# Side-chain changes at the interface of a minibinder and a predicted ester cyclase

The target was a predicted ester cyclase from Propionibacteriales, possibly a single domain of it.

Target sequence: MSSLIERALALWGRPSPPDVALEAFRAVYADPVLVNGAPTALVVLVERAQMMQAAFEGLRHTVHEQVEAPGRLAFAFRLSGRLVGPLATPLGELAPTGEQVEVAGMDIFVVEEGRVTAVWALADHLTLLMDVGAVTPLPPSSSPAGAGPGRPAAPSVPHRGP

Starting minibinder: GLKELGKEVAKMEPIVEELAMNFKKLSKKEKKLFKALLYYYLAARMFEYWLQQAEGSGTTNPKLKKLYQKLADEAFEDYKEQKAAFEEAAKKAN

Folding the sequences together gives this model.
């Protein structure tokens, strides 16, 4: 397993004094780093890590799969812990109930000279929000046209399963 | 209040970001002042975070409200400490 993935996840899971954290992030990431295409200062990542660490008791990252290619690392993981503080999501701030939660995620690291220069990150916030009752599925269609054009099959993807 | 704190945080945010990204260009004196500013800024952000929760109108769970009050009080003490340390460092840099 790549030690770069281990070192990166340790930054997100382990609280540190701000200057120590910033130096530790600089040892793993470029400054700035591209996050989903947006140039992002590492101090912003330190801030995001601080908020995540505050929002959870027993915060843990578990890597389930990884793929390595020249200049690229991809991995699937789960973040878990007891949600004791508010959690930012794309749909707003989720208020905690003190319950154990789990969020699936997938990241691709773009790596140059041993450092992460870009991250493509996706987390399944939708499943989390549905599981805690913060959102509901769309209502069924109420009109005669509710069965519009047939649903597309699973999207075609350039890669193959196992 | 919370509004005044939010304005304070917003003023520091772009300064901290620029200094962090240009860290290698900073003198030793500037790096020391930046460290103090970083601690102050992040303490202010943490205080803002917990204060928003403690004062939030949507919180009805008394155990969570008590927890948020405690965390906000602790963050306030750290914020005061880091603000004072930054002000002292800024005075010495003159």
């Amino acid at each position: 397993m790549s030690s770069l993935i281990e070192r990166a996840l340790a930054l997100w899971g382990r609280p540190s004094p701000p200057d120590v954290a910033l130096e530790a992030f600089r040892a793993v990431y470029a400054d700035p780093v591209l996050v989903n295409g947006a140039p992002t200062a590492l101090v912003v990542l330190v801030e995001r890590a601080q908020m995540m660490q505050a929002a959870f008791e027993g915060l843990r990252h578990t890597v389930h799969e990884q793929v390595e290619a020249p200049g690229r690392l991809a991995f699937a993981f789960r973040l878990s812990g007891r949600l004791v503080g508010p959690l930012a999501t794309p749909l707003g701030e989720l208020a905690p109930t003190g319950e154990q939660v789990e969020v699936a995620g997938m990241d691709i690291f773009v790596v140059e000279e041993g450092r992460v220069t870009a991250v493509w990150a996706l987390a399944d916030h939708l499943t989390l929000l549905m599981d805690v009752g913060a959102v509901t599925p769309l209502p069924p269609s109420s009109s005669p046209a509710g069965a519009g054009p047939g649903r597309p099959a699973a999207p075609s993807v350039p890669h193959r399963g196992p | 209040g919370l509004k005044e704190l939010g304005k304070e945080v917003a003023k520091m945010e772009p300064i901290v970001e620029e200094l962090a990204m240009n860290f290698k260009k900073l003198s030793k004196k500037e790096k020391k002042l930046f460290k103090a500013l970083l601690y102050y800024y992040l303490a202010a952000r943490m205080f803002e975070y917990w204060l928003q929760q403690a004062e939030g109108s949507g919180t009805t769970n008394p155990k969570l409200k008590k927890l948020y009050q405690k965390l906000a009080d602790e963050a306030f003490e750290d914020y005061k400490e880091q603000k004072a340390a930054f002000e002292e460092a800024a005075k010495k840099a003159n």

All structures and binding effects described here were computed, and none was measured.

## Around the target's R26 and P86

Trial 1 combined A20→S in binder helix 1 with Y49→A and Q53→V in helix 2, and predicted affinity fell sharply. A20 had hydrogen-bonded to target R26 through its backbone. Y49 and Q53 had both rested on target P86, with Y49 also touching M51 and hydrogen-bonding to the P86 backbone, and Q53 hydrogen-bonding to E93. The variant could not be placed reliably on the target. Losing the aromatic ring is a plausible cause, but no change was isolated.

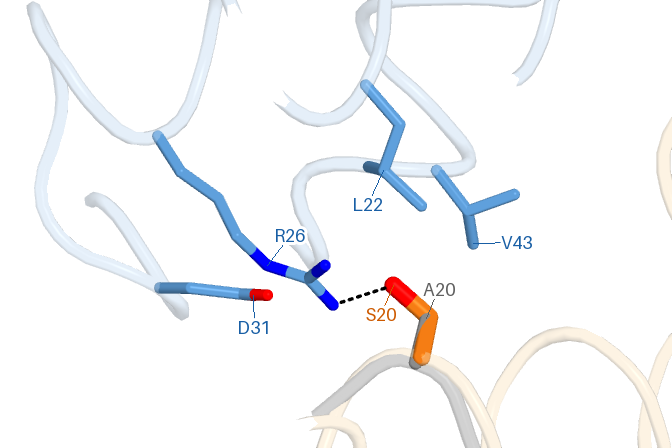
The A20→S change near target L22, R26, D31 and V43, with the old side chain gray, the new one orange and target residues blue. Here and below, any dashes link polar atoms that lie close in one sampled model; only those that persist from model to model count as bonds in the text.

In trial 2, L67→F in helix 3 strengthened the modelled interaction. The leucine had only grazed target V84, whereas the larger phenylalanine lay against it, probably covering more of this nonpolar loop residue. Elsewhere, binder M21 reached target D31 and binder L38 reached L22, while binder W50 left G85. This variant became the incumbent, the design on which subsequent changes were made and judged.

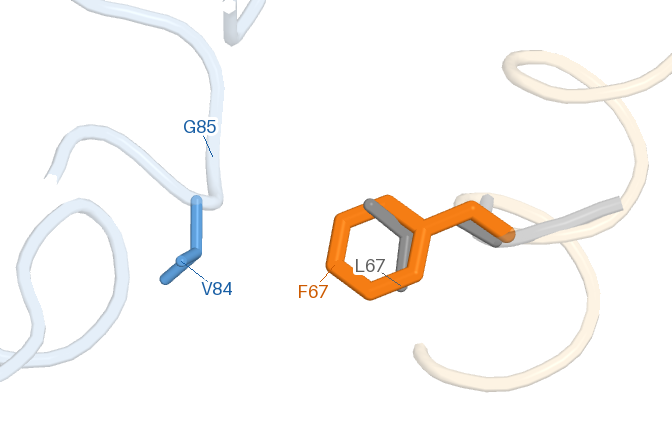
L67→F beside target V84 and G85, with the old binder laid onto the new pose.

## Binder helix 1 and the target's D19

Trial 3 introduced M21→R, F23→Y and Y39→D, giving a design far less likely to bind, by the model. In helix 1, M21 had touched target D31 and P32, and F23 had touched R26. In helix 2, Y39 had covered target P18 and D19 and hydrogen-bonded to the latter. No dependable complex emerged, so this trial alone could not apportion the loss.

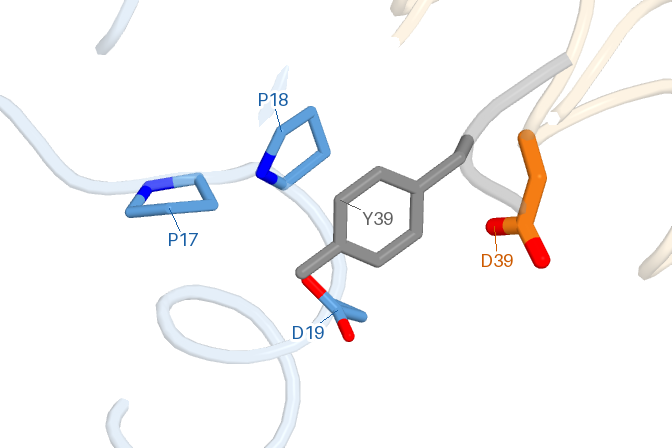
Y39→D near target P17, P18 and D19.

Trial 4 made E13→R, M21→R and K24→D, all in helix 1, and predicted affinity increased. R21 gave up the contact with target P32 but formed a salt bridge with D31. K24 had sat near the like-charged target R115, whereas D24 formed a salt bridge with target R26. Position 13 had no persistent contact in either form, and binder F23 loosened from R26. Better charge matching may explain the gain, although no single change can be credited. All three entered the incumbent.

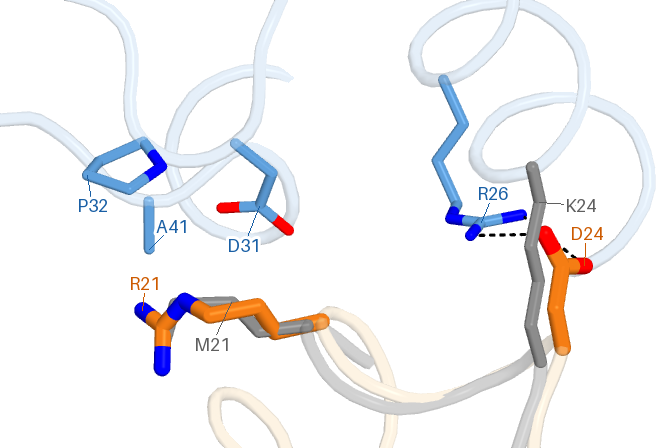
M21→R and K24→D among target R26, D31, P32 and A41.

Y39→D alone, in trial 5, made the modelled interaction much weaker. The ring lying on target P18 and D19 was lost along with its hydrogen bond, and a carboxylate now sat close to that of D19. Lost packing and repulsion probably acted together, and this change could have sufficed to sink trial 3.

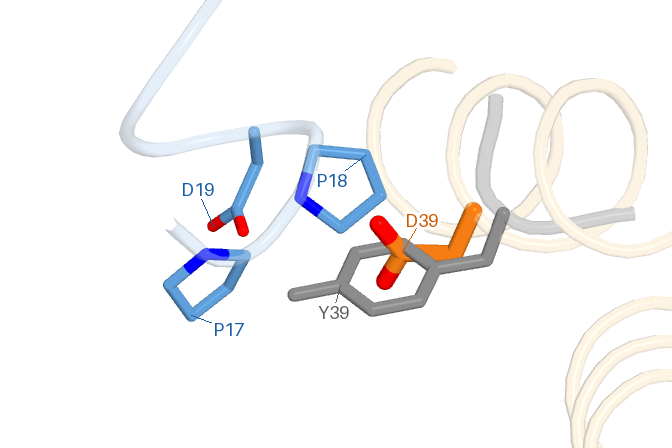
Y39→D beside target P17, P18 and D19.

Trial 6 tested F23→Y, which is expected to enhance affinity. The phenylalanine had been only marginally in touch with target E23 and R26, but the tyrosine settled against R26. Aromatic rings pair well with arginine, and the hydroxyl may suit these polar surroundings. The change was carried forward, showing that a helpful substitution had been hidden in the combination of trial 3.

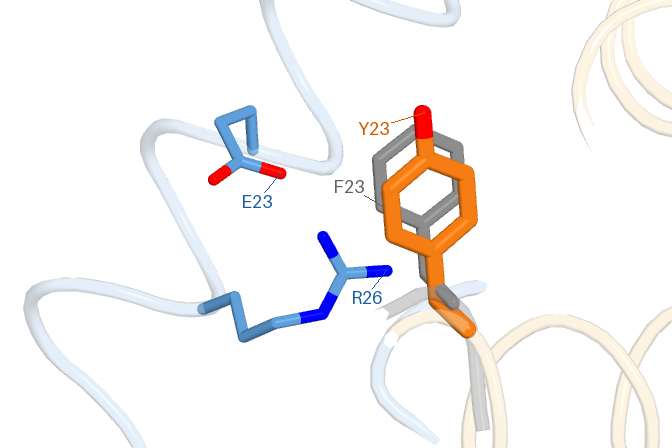
F23→Y near target E23 and R26.

## Binder helix 2, from target P18 to E47

With L42→V in trial 7, predicted affinity rose. The leucine had touched target P18 and E47, while the shorter valine touched only P18. Binder Y41, already hydrogen-bonded to E47, now lay against it as well. Removing nonpolar bulk beside the glutamate may have let the helix sit more comfortably. V42 joined the incumbent.

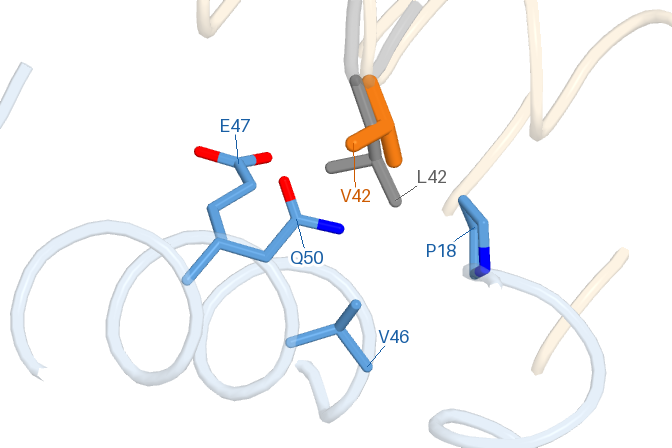
L42→V among target P18, V46, E47 and Q50.

Trial 8 brought together F34→I, R45→M and Q53→L in helix 2, and the variant scored far below the incumbent in the model. I34 lost the phenylalanine's contact with target L22. M45 still touched target E47 but could not form the arginine's salt bridge, and L53 remained on P86. Binder Y41 and M46 also lost touch with target V43 and M51, respectively, though helix 1 gained contacts with V43 and L22. The missing salt bridge and the missing ring were both plausible causes.

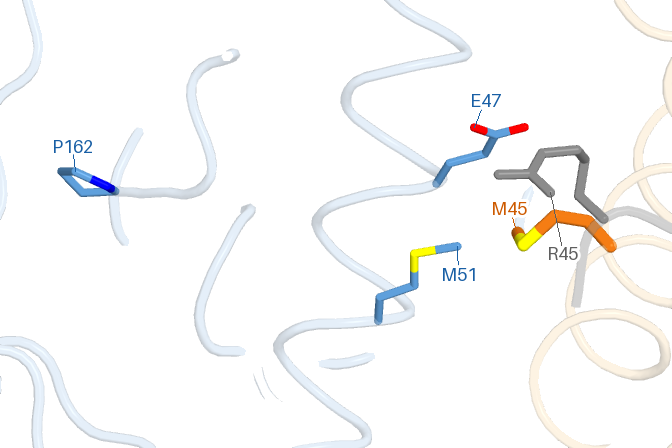
R45→M near target E47, M51 and P162.

Trial 9 applied Y39→D to the updated incumbent, and predicted affinity dropped steeply. The tyrosine had by then extended its contacts to target P17, and the aspartate again left a negative charge next to D19. A new hydrogen bond from binder Y23 to target E23 and a contact between binder A20 and target L22 did not compensate.

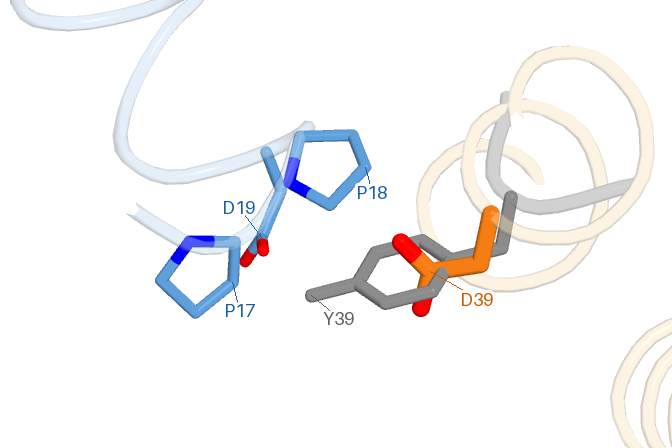
The Y39→D change at target P17, P18 and D19.

## The target's loops

Trial 10, L64→M in helix 3, is expected to reduce affinity. Both side chains rested on target P96, so the contacts did not explain the difference. The more flexible methionine may have cost more to hold in place.

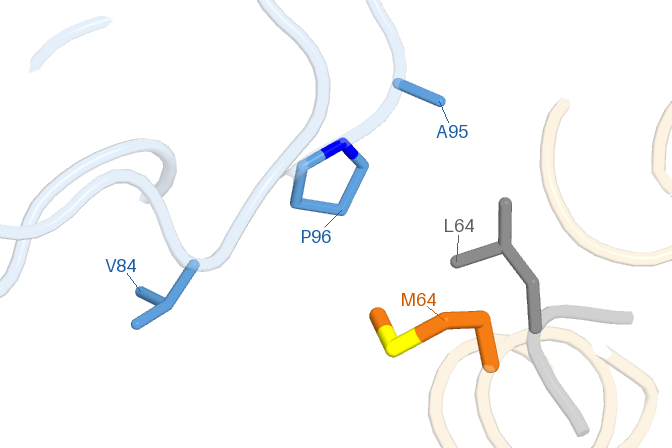
L64→M near target V84, A95 and P96.

Predicted affinity was essentially unchanged by Y49→F in trial 11, and the incumbent kept its tyrosine. Either ring in this helix 2 position lay against target M51 and P86. The starting design's hydrogen bond to the P86 backbone was already absent, which suggests that the ring mattered more than the hydroxyl.

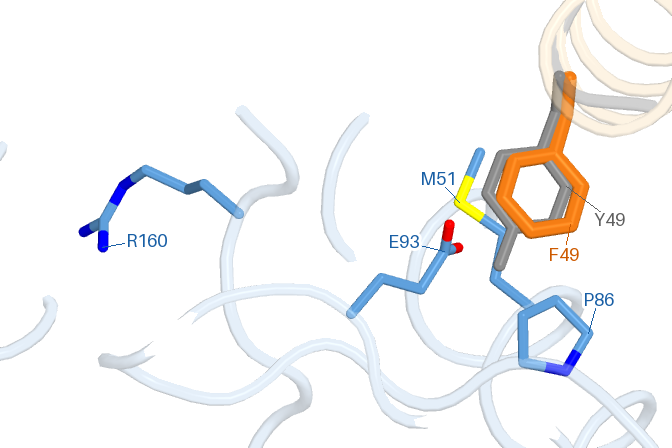
Y49→F among target M51, P86, E93 and R160.

In trial 12, the helix 1 charge reversal E17→K greatly weakened the modelled interaction. The lysine kept the contact with target A41 and added one with V43. Binder R45 and Y68 gained contacts with target M51 and P96, but binder R21, Y41 and W50 parted from D31, V43 and P86, respectively. The local contacts offered no explanation, although such scattered changes suggest that the whole binder shifted.

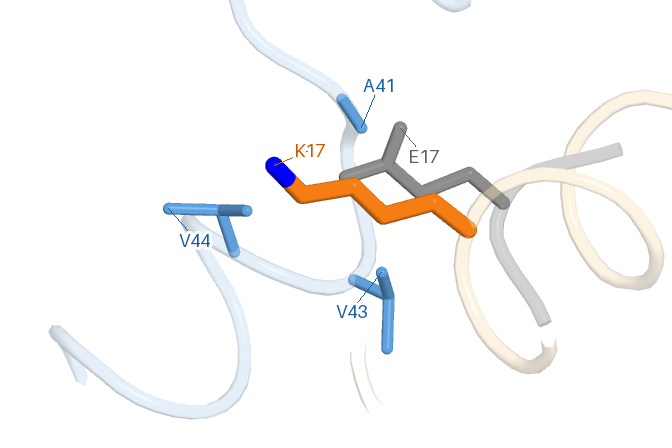
E17→K beside target A41, V43 and V44.

The F67→I variant of trial 13 was less likely to bind, by the model. F67 in this incumbent only skimmed target V84, and I67 instead brushed P96, while binder E17 gained a contact with target V43. Such faint contacts explain little, but phenylalanine had now been favored over both leucine and isoleucine, perhaps for its broader surface.

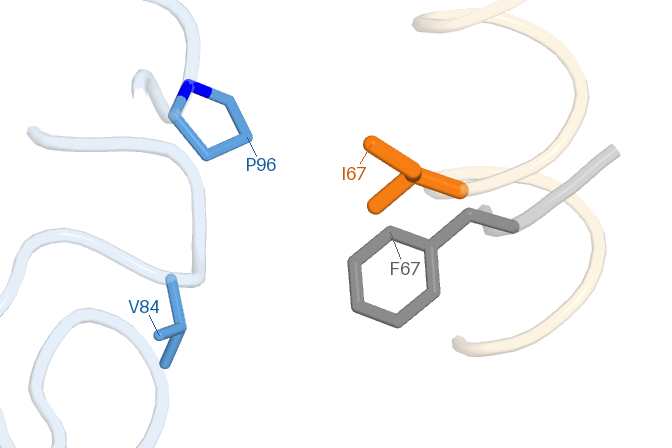
F67→I near target V84 and P96.

## The target's acidic residues E47 and D19

R45→L, in trial 14, caused a large decrease in predicted affinity. The helix 2 arginine had lain along target E47 and formed a salt bridge with it. Leucine offers that carboxylate no partner, and the model found no convincing placement for the variant.

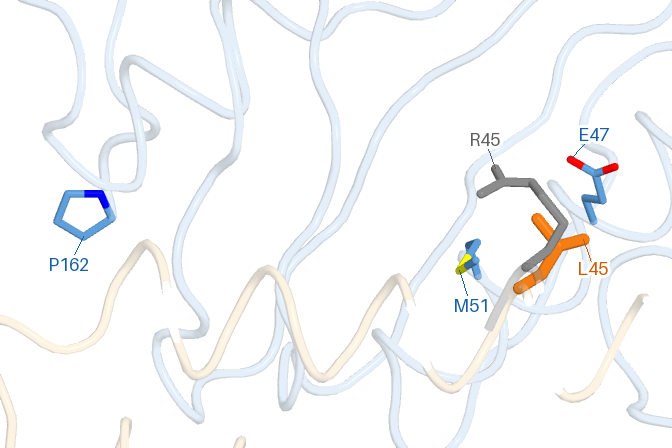
R45→L near target E47, M51 and P162.

Trial 15 combined K35→I, Y39→M and R45→Y in helix 2, which together are expected to reduce affinity greatly. The changes removed the salt bridges from K35 to target D19 and from R45 to target E47, as well as the hydrogen bond and ring that Y39 presented to P17–D19. The binding geometry became uncertain, and the separate contributions could not be resolved.

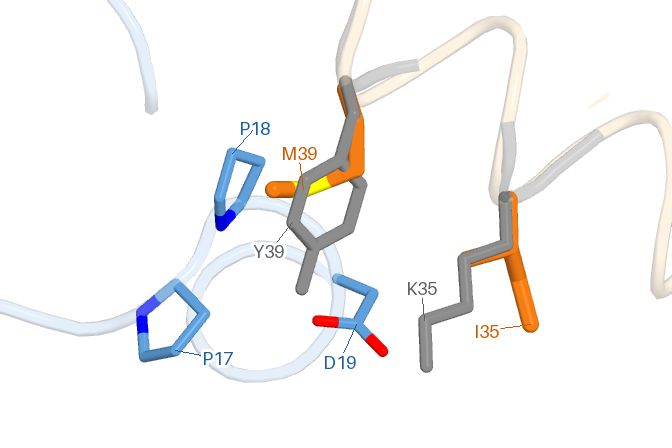
Y39→M and K35→I near target P17, P18 and D19, with the variant laid onto the earlier design's pose.

After R45→Q in trial 16, the modelled interaction was far weaker. Glutamine can donate hydrogen bonds, but it is shorter than arginine and uncharged, and no reliable pose was found. Every replacement tried at position 45 had removed the positive charge, so the salt bridge to target E47 was probably central to the interface.

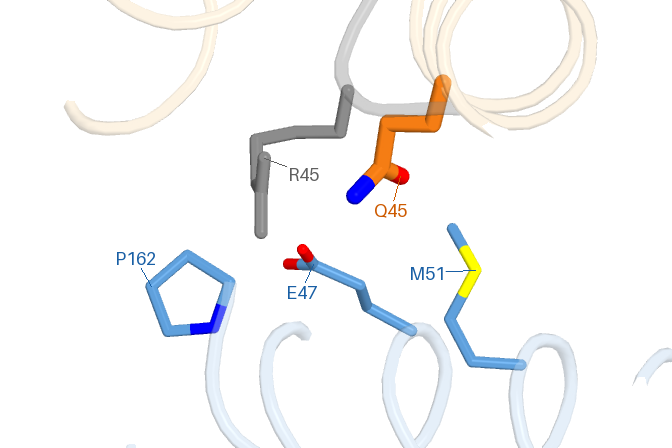
R45→Q beside target E47, M51 and P162.

## The resulting interface

The best design overall was that of trial 7, carrying E13→R, M21→R, F23→Y, K24→D, L42→V and L67→F. Its predicted affinity was far above that of the starting design, and its interface was modelled with confidence.

Final minibinder: GLKELGKEVAKMRPIVEELARNYDKLSKKEKKLFKALLYYYVAARMFEYWLQQAEGSGTTNPKLKKFYQKLADEAFEDYKEQKAAFEEAAKKAN

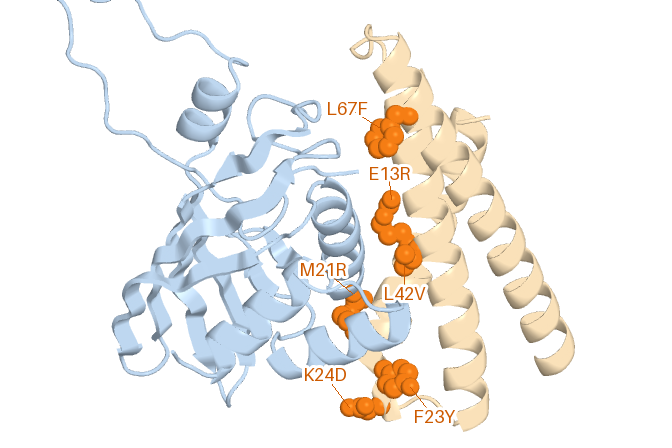
The final complex, with the target pale blue, the binder pale orange and side chains that differ from the start as orange spheres.

The predictions favor a binder whose helix 2 supplies partners for the target's acidic residues. The clearest preferences are arginine at binder position 45, facing target E47, and tyrosine at 39, covering P17–D19. Binder K35 and Y41 add a salt bridge to D19 and a hydrogen bond to E47, though neither was tested alone. Between these sites, valine is favored over leucine at 42.

Toward the target's loops, the model accepts tyrosine or phenylalanine at binder position 49 against M51 and P86, and prefers leucine at 64 against P96 and phenylalanine at 67 near V84. In helix 1 it favors tyrosine at 23 against target R26. R13, R21 and D24 were favored only as a group, and their new salt bridges did not persist in the final model. The predictions argue against an uncharged residue at binder position 45, an aspartate facing target D19, and lysine in place of binder E17.